# Side-chain swaps in a minibinder against a Roadblock/LAMTOR2 domain protein

Target, a Roadblock/LAMTOR2 domain-containing protein from Rhodobacterales: MSIDAALASAIETIPDCIAAGYVDMETGMLLGIEASDRENAEALENLALAVANLFQGRGTKGFEDLLRSAGIDEVEHPGFGEIAVFASDRLHIFLRTPEYPDHVVCYICRDSANIGLALTKSHLSLRPVAAAV

Starting minibinder, 92 residues: MSEEEKERLAEEILEEFKKHPRLRVDIGFGEPGEPEYDELFNQPNPLESPDDIVVLVSFGDKGLLLRIIYPAEAQEELEEMLRFVVEVARRH

In silico complex, binder last:
């Protein structure tokens, strides 16, 4: 199964999800993308760059620093980082994958989404998506 | 974390956030699927201003949860405060 196919499956399970991406945080590049239409795909491509700039700071470390604060940097109990951002009437969910600490799965959902269910379904998608990498 | 350690950690974070009044923070402790996680993260999110951003952060091995509402122009303050939270959480 390709990364894009795994993302498509995740979109179908996550409430009001309209786009999904798989990002290499070191480069800011999308390794996979799935969106409901061309406009949402374009938004996700712009989001990947914005995520790298926003959370890695103007230096390249802002987003990585946030996920390190979630315990990923700890040797005994590397935790999973989670960031969800609600801006521009959309919910953006960023979850670090357990198998590839420098990779993040991104989901964009409409603001109509049940946030708790969207977060739960997003967490459940992590292993299937990472397995397609 | 013990309940006492959670209270100390939360209080230390809240005290530092007072220096940044544009960053409105709520702190909790919980894991995905627990009531505390849902109560903090599953809230209605109408923006008070078009420029406001809501950030939800989960720190897995501490169970620490932050919900922060801030205007876009305060992005640098947010990043500074999250870095502070990293340092404090690591010391506990």
């Amino acid at each position: 199964m390709s990364i894009d196919a795994a993302l498509a499956s995740a979109i179908e399970t996550i409430p009001d999800c309209i786009a999904a991406g798989y990002v290499d945080m070191e480069t800011g590049m999308l390794l996979g993308i799935e969106a409901s239409d061309r406009e949402n795909a374009e938004a996700l491509e712009n989001l990947a760059l914005a995520v790298a700039n926003l959370f890695q700071g103007r230096g390249t470390k802002g987003f990585e620093d946030l996920l390190r604060s979630a315990g990923i940097d700890e040797v005994e109990h590397p935790g999973f980082g989670e960031i969800a951002v609600f801006a521009s009437d959309r919910l953006h969910i960023f979850l670090r994958t357990p198998e590839y600490p420098d990779h993040v799965v991104c989901y964009i959902c409409r603001d109509s989404a049940n946030i708790g269910l969207a977060l739960t379904k997003s967490h459940l998608s992590l292993r299937p998506v990472a397995a397609a990498v | 974390m013990s309940e006492e350690e959670k209270e100390r950690l939360a209080e230390e974070i809240l005290e530092e956030f007072k220096k940044h009044p544009r960053l409105r923070v709520d702190i909790g402790f919980g894991e995905p699927g627990e009531p505390e996680y849902d109560e903090l993260f599953n809230q209605p999110n109408p923006l008070e201003s078009p420029d406001d951003i809501v950030v939800l952060v989960s720190f897995g091995d501490k169970g620490l949860l932050l919900r922060i509402i801030y205007p876009a122009e305060a992005q640098e303050e947010l990043e500074e405060m999250l870095r502070f939270v990293v340092e404090v959480a690591r010391r506990h």

The site centered on the target strand from G81 to A87. The binder's second strand lay alongside it, with V54, L56 and S58 making backbone hydrogen bonds to target F86, A84 and E82. The binder's second helix and a nearby loop met a target helix at G116, L119 and H123. All structures and binding effects here were computed, and none was measured.

## The third helix and the paired strand

The first variant combined I27→V in the binder's first strand with Q75→E in its third helix. Predicted affinity was essentially unchanged, so the starting design stayed. Position 27 had no lasting target contact either way. In a shifted pose, E75 hydrogen-bonded to the backbone of target G62 while binder N45 left target F86, perhaps an even trade.

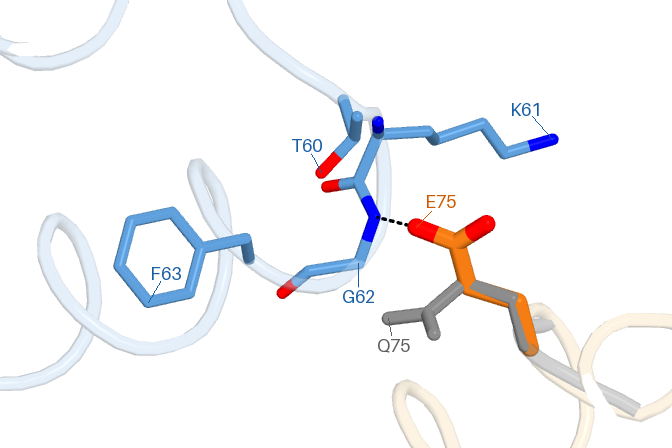
Q75→E near target G62 and F63, with the old binder overlaid on the new pose, the old side chain gray, the new one orange and target residues blue. These views use one predicted model apiece and draw its polar contacts as dashes; the text goes by what most predictions agree on, which may be fewer bonds.

Next came N45→P in a loop and V54→L in the paired strand. Predicted affinity was higher, making this the best design so far. The pose moved, and P45 gave up the asparagine's contact with target F86, while L54 kept its backbone bond and added packing against that residue. Leucine's longer reach may suit the aromatic ring, and proline may stiffen the loop, but neither swap was tested alone.

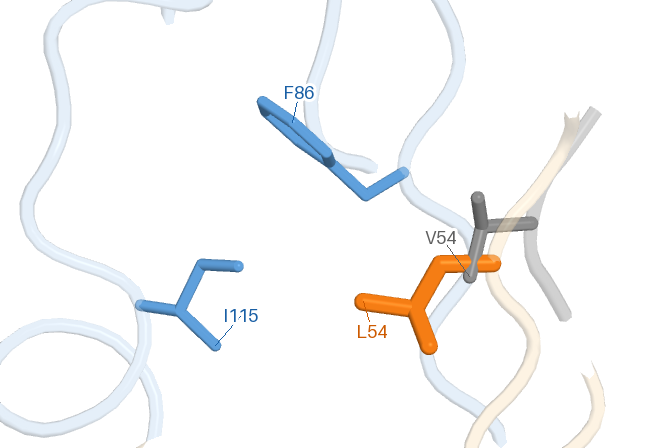
V54→L beside target F86 and I115.

E79→Q, in the third helix, lowered predicted affinity and was dropped. The swap removed a negative charge, but neither side chain consistently touched the target, so the contacts did not explain the loss.

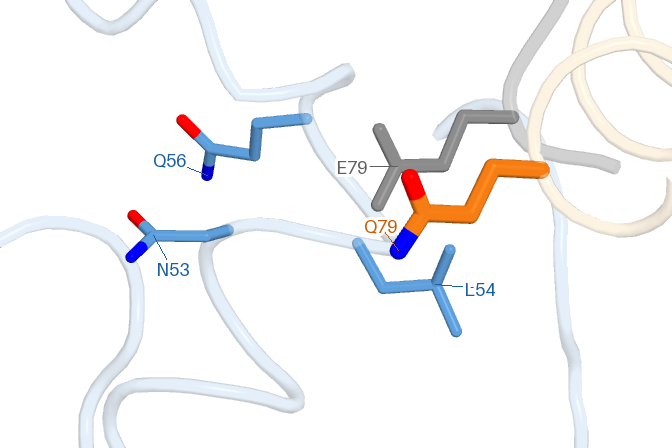
E79→Q with target N53, L54 and Q56.

Pairing E79→M with R83→K in the same helix also gave lower predicted affinity. Neither original residue had a stable contact, whereas M79 rested against target L66 and K83 grazed target S69. Any benefit from the new hydrophobic contact was apparently outweighed, though it was unclear by what.

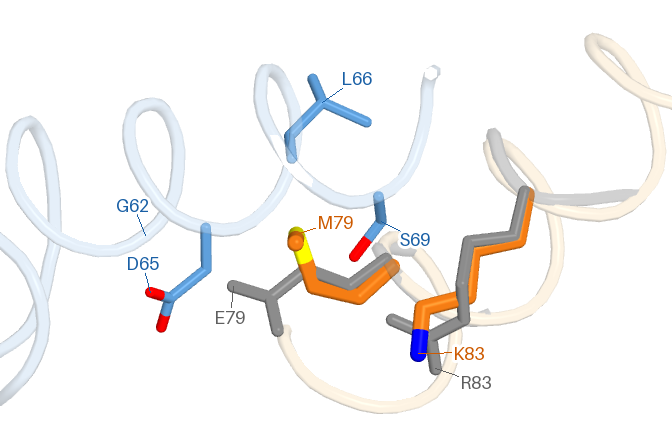
E79→M and R83→K near target D65, L66 and S69, with the old binder overlaid on the new pose.

With P44→R in the loop and V57→I in the paired strand, predicted affinity fell. P44 had only brushed target I115, while R44 reached target F86 and hydrogen-bonded to the backbone of target D111. However, V57 had nestled against target F80 and I83, and I57 merely skimmed target E82 and I83. A poor fit of the larger isoleucine may have cost more than the arginine added.

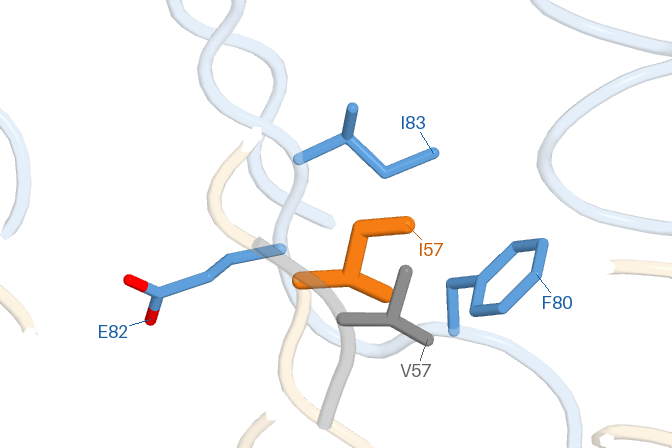
V57→I beside target F80, E82 and I83.

R90→H, near the end of the third helix, left predicted affinity about level and was not kept. Neither residue engaged the target steadily, which fit the lack of effect.

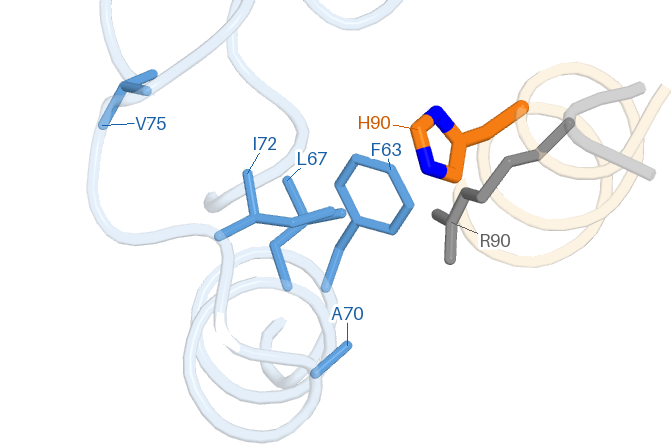
R90→H with target L67, A70, I72 and V75.

## The loops and flanking helices

Predicted affinity was lower after D61→S, in the loop following the paired strand. Position 61 had no regular partner on the target before or after. Elsewhere, binder L82 gained packing against target F63, and binder R90 a hydrogen bond to the backbone of target S69. These gains left the decline unexplained, and the aspartate stayed.

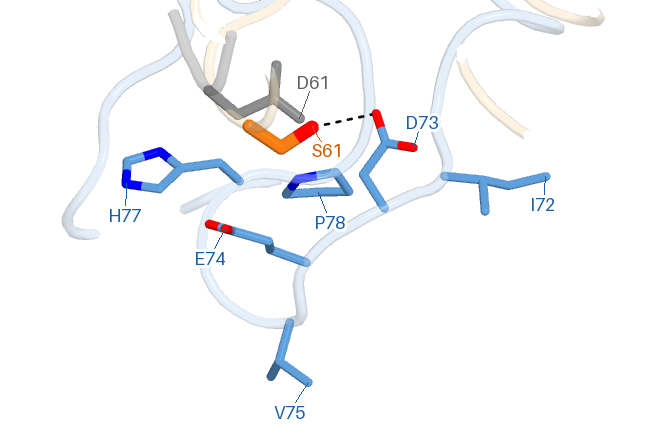
D61→S near target D73, E74 and H77.

The loop swap P50→V, together with L82→V in the third helix, gave much lower predicted affinity. Position 50 lost a faint contact with target S88, and position 82 no longer reached target F80. The second helix also changed partners: Y37 lost a hydrogen bond to target H123, F41 left target E82, both settled against target L119, and N42 bonded to the backbone of target G116. Shortening a hydrophobic side chain beside F80 plausibly hurt, though losing the proline's rigidity could have mattered too.

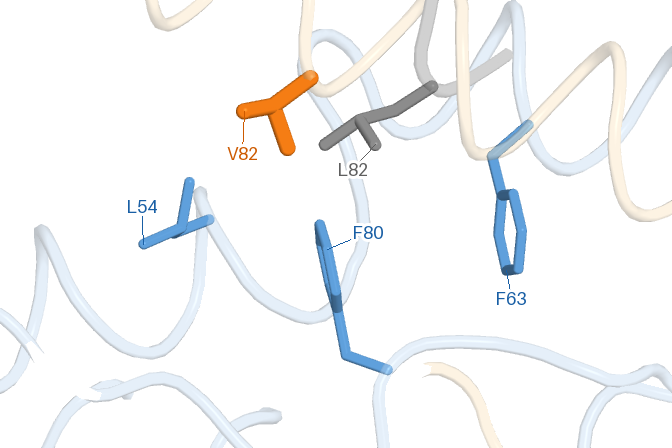
L82→V with target L54, F63 and F80.

N42→G, in the second helix, raised predicted affinity and was carried forward. The asparagine had pressed against target G116, which the glycine only just touched, and neighboring binder F41 moved from target E82 to L119. Removing the side chain may have let the helices sit together more comfortably, giving the phenylalanine a hydrophobic partner.

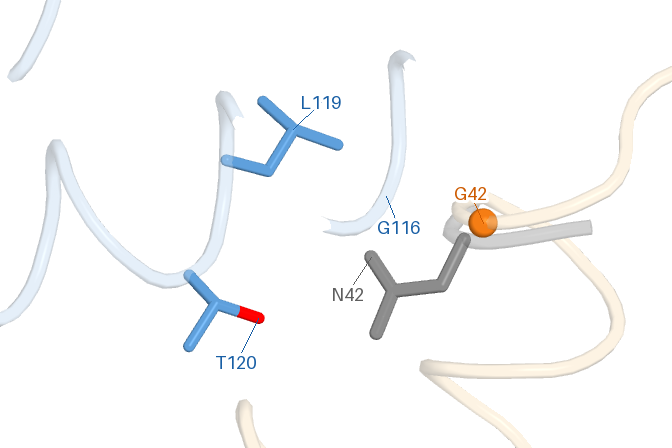
N42→G facing target G116, L119 and T120.

## Around target F80

Two swaps in the paired strand, V57→A and F59→M, produced higher predicted affinity, and both entered the best design so far. A57 kept the contact with target F80 but lost target I83, while M59 covered target G79 and F80 as the phenylalanine had. In the third helix, L78 and E79 both came to rest against target L66. Less bulk on the strand may have let that helix approach, although the credit could not be divided between the swaps.

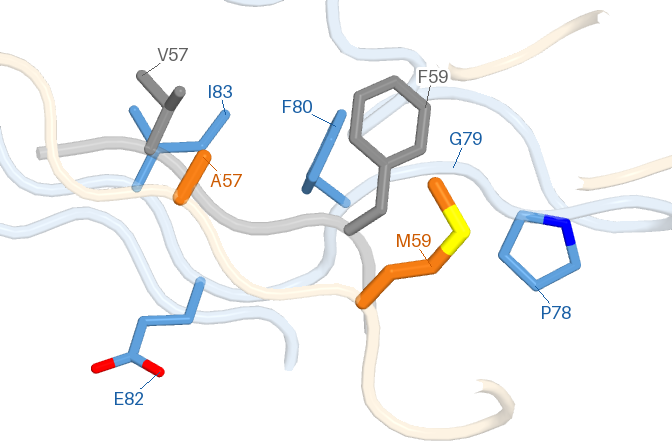
V57→A and F59→M around target G79, F80 and I83.

Binder L66→V, in the third strand, made little difference to predicted affinity and was set aside. The shorter valine lost touch with target F80, and binder L78 and E79 came off the target's own L66. Binder L82 picked up F80, possibly compensating.

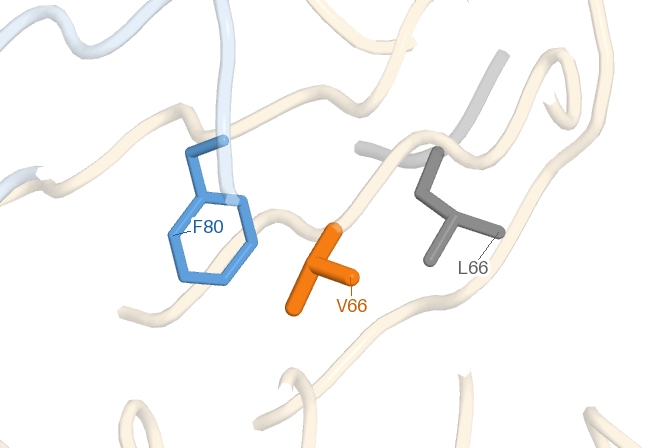
Binder L66→V near target F80.

When Y37→L in the second helix was combined with M59→S in the paired strand, predicted affinity dropped sharply. Y37 had lain against target E82 and hydrogen-bonded to it and to target H123. Leucine, with no hydroxyl, kept none of this, and the small, polar S59 scarcely reached target G79 and F80. The pose shifted, and although binder L82 gained F80, binder P32 left target H123 and binder L78 left target L66. Either the missing hydrogen bonds or the thinner hydrophobic cover could have driven the loss.

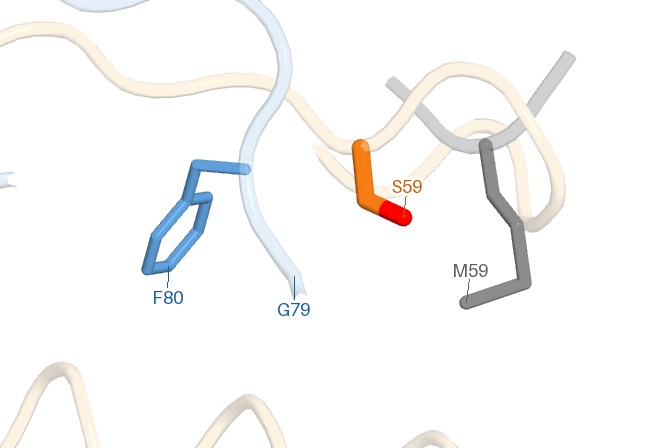
M59→S beside target G79 and F80.

## The helix face and the neighboring strands

Predicted affinity held roughly steady with V86→Q and R90→S in the third helix, and neither was retained. Q86 still met target G79 and F80, exchanging target A70 for Q56. S90 stayed against target H77 without the arginine's hydrogen bond to its backbone. Among other changes, binder S58 lost its packing with target E82, while binder E79 moved clear of the like charge on target D65, so small losses and gains may have canceled.

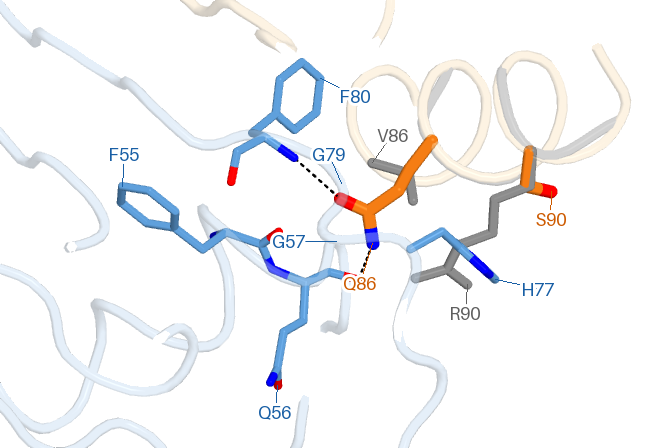
V86→Q and R90→S near target Q56, H77, G79 and F80, with the old binder overlaid on the new pose.

E79→M on its own brought no clear change in predicted affinity, so the glutamate remained. Methionine removed the negative charge beside target D65, kept packing with target D65 and L66, and added target S69. Binder R90 also formed a salt bridge with target E74, and binder L82 reached target F80. The contacts looked favorable and did not explain the flat result. It hinted that R83→K had hurt the earlier pairing, but the binder had changed in between.

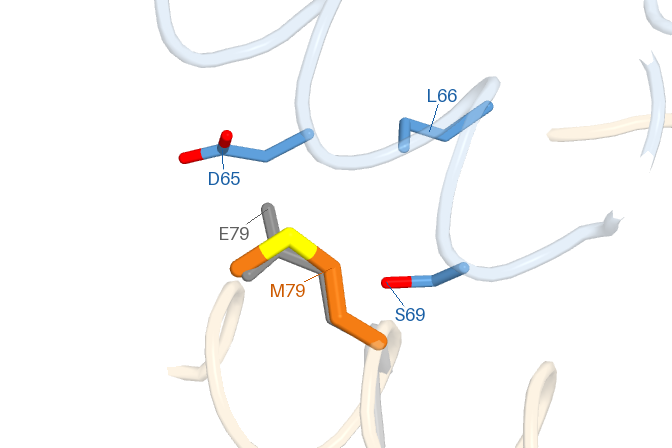
E79→M against target D65, L66 and S69.

A57→E, in the paired strand, made predicted affinity far lower. Glutamate touched target I83 as well as F80, where alanine had met only F80. Placing a carboxylate among hydrophobic side chains probably carried a heavy cost in lost hydration. Its bulk may also have disturbed the fit, since binder S58, L78 and E79 lost packing with target E82, L66 and D65, respectively.

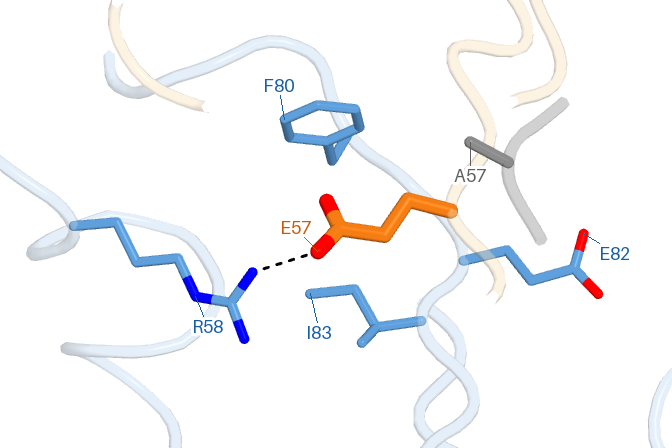
A57→E among target R58, F80, E82 and I83.

A variant with L54→T in the paired strand and R90→I in the third helix had about the same predicted affinity and was not adopted. T54 preserved both the backbone bond and the packing with target F86, where binder P45 and L56 took over from L47. I90 still leaned on target H77 but lost the hydrogen bond, again suggesting that this bond was dispensable.

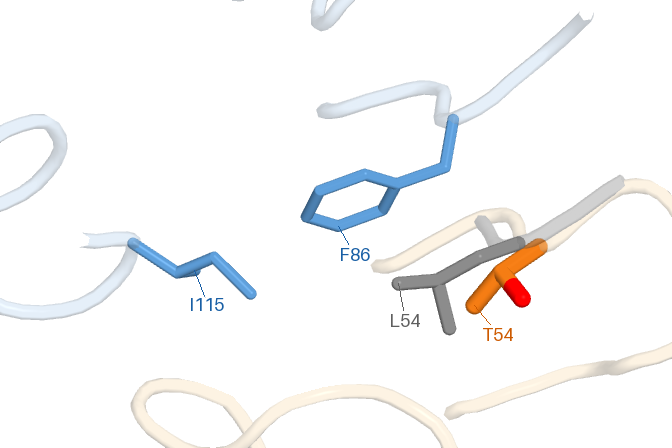
L54→T beside target F86 and I115.

Binder L66→I in the third strand, with L78→V in the third helix, hardly moved predicted affinity. Isoleucine maintained the leucine's contact with target F80, while the shorter V78 kept only a glancing contact with target L66. Both conservative swaps seemed tolerated, but neither was kept.

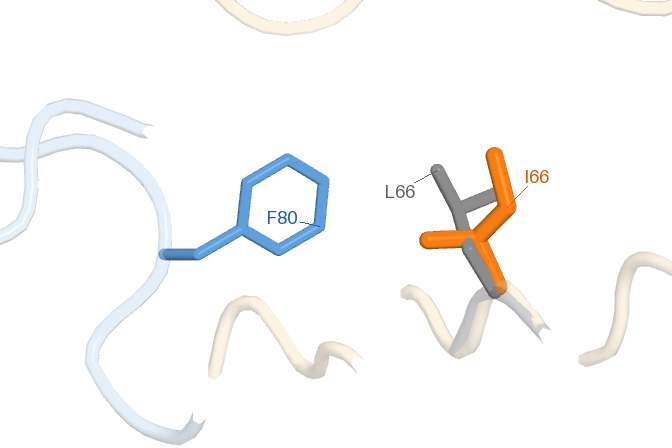
Binder L66→I against target F80.

## The interface as a whole

The best design overall carried N42→G, N45→P, V54→L, V57→A and F59→M. Its predicted affinity was far higher than the starting design's, and its interface was modeled with confidence.

Final sequence: MSEEEKERLAEEILEEFKKHPRLRVDIGFGEPGEPEYDELFGQPPPLESPDDILVLASMGDKGLLLRIIYPAEAQEELEEMLRFVVEVARRH

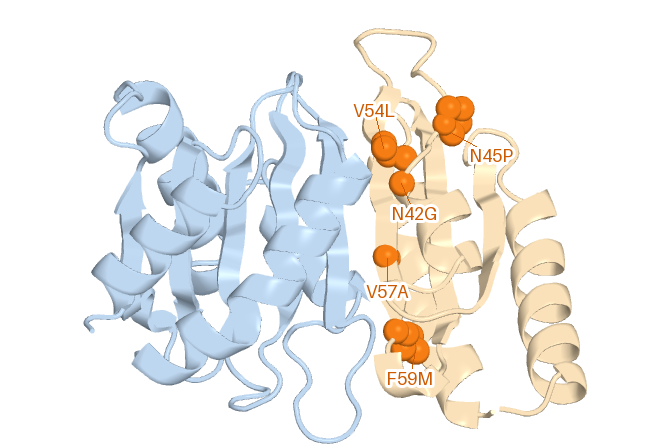
The final complex, with the target pale blue, the binder pale orange and side chains that differ from the start as orange spheres.

The predictions favored a binder strand paired with target G81 to F86 through the backbone of positions 54, 56 and 58, with hydrophobic cover around target F80. That cover came from a small residue at binder 57 and methionine at 59, supported by binder L64, L66, V85 and V86. On one flank, the favored design had Y37 bridging target E82 and H123, F41 against target L119, and glycine opposite target G116. On the other, binder L82 lay against target L66, S69 and A70.

Binder positions 54, 66, 78, 86 and 90 accepted some variation with little predicted effect. The clearest thing to avoid was glutamate at 57, while E79→Q and D61→S also lowered predicted affinity for unclear reasons. The paired swaps argued against stripping Y37 and M59 together, or shortening L82 while replacing P50. Extra contacts alone were a poor guide, as several variants added them without any rise in predicted affinity.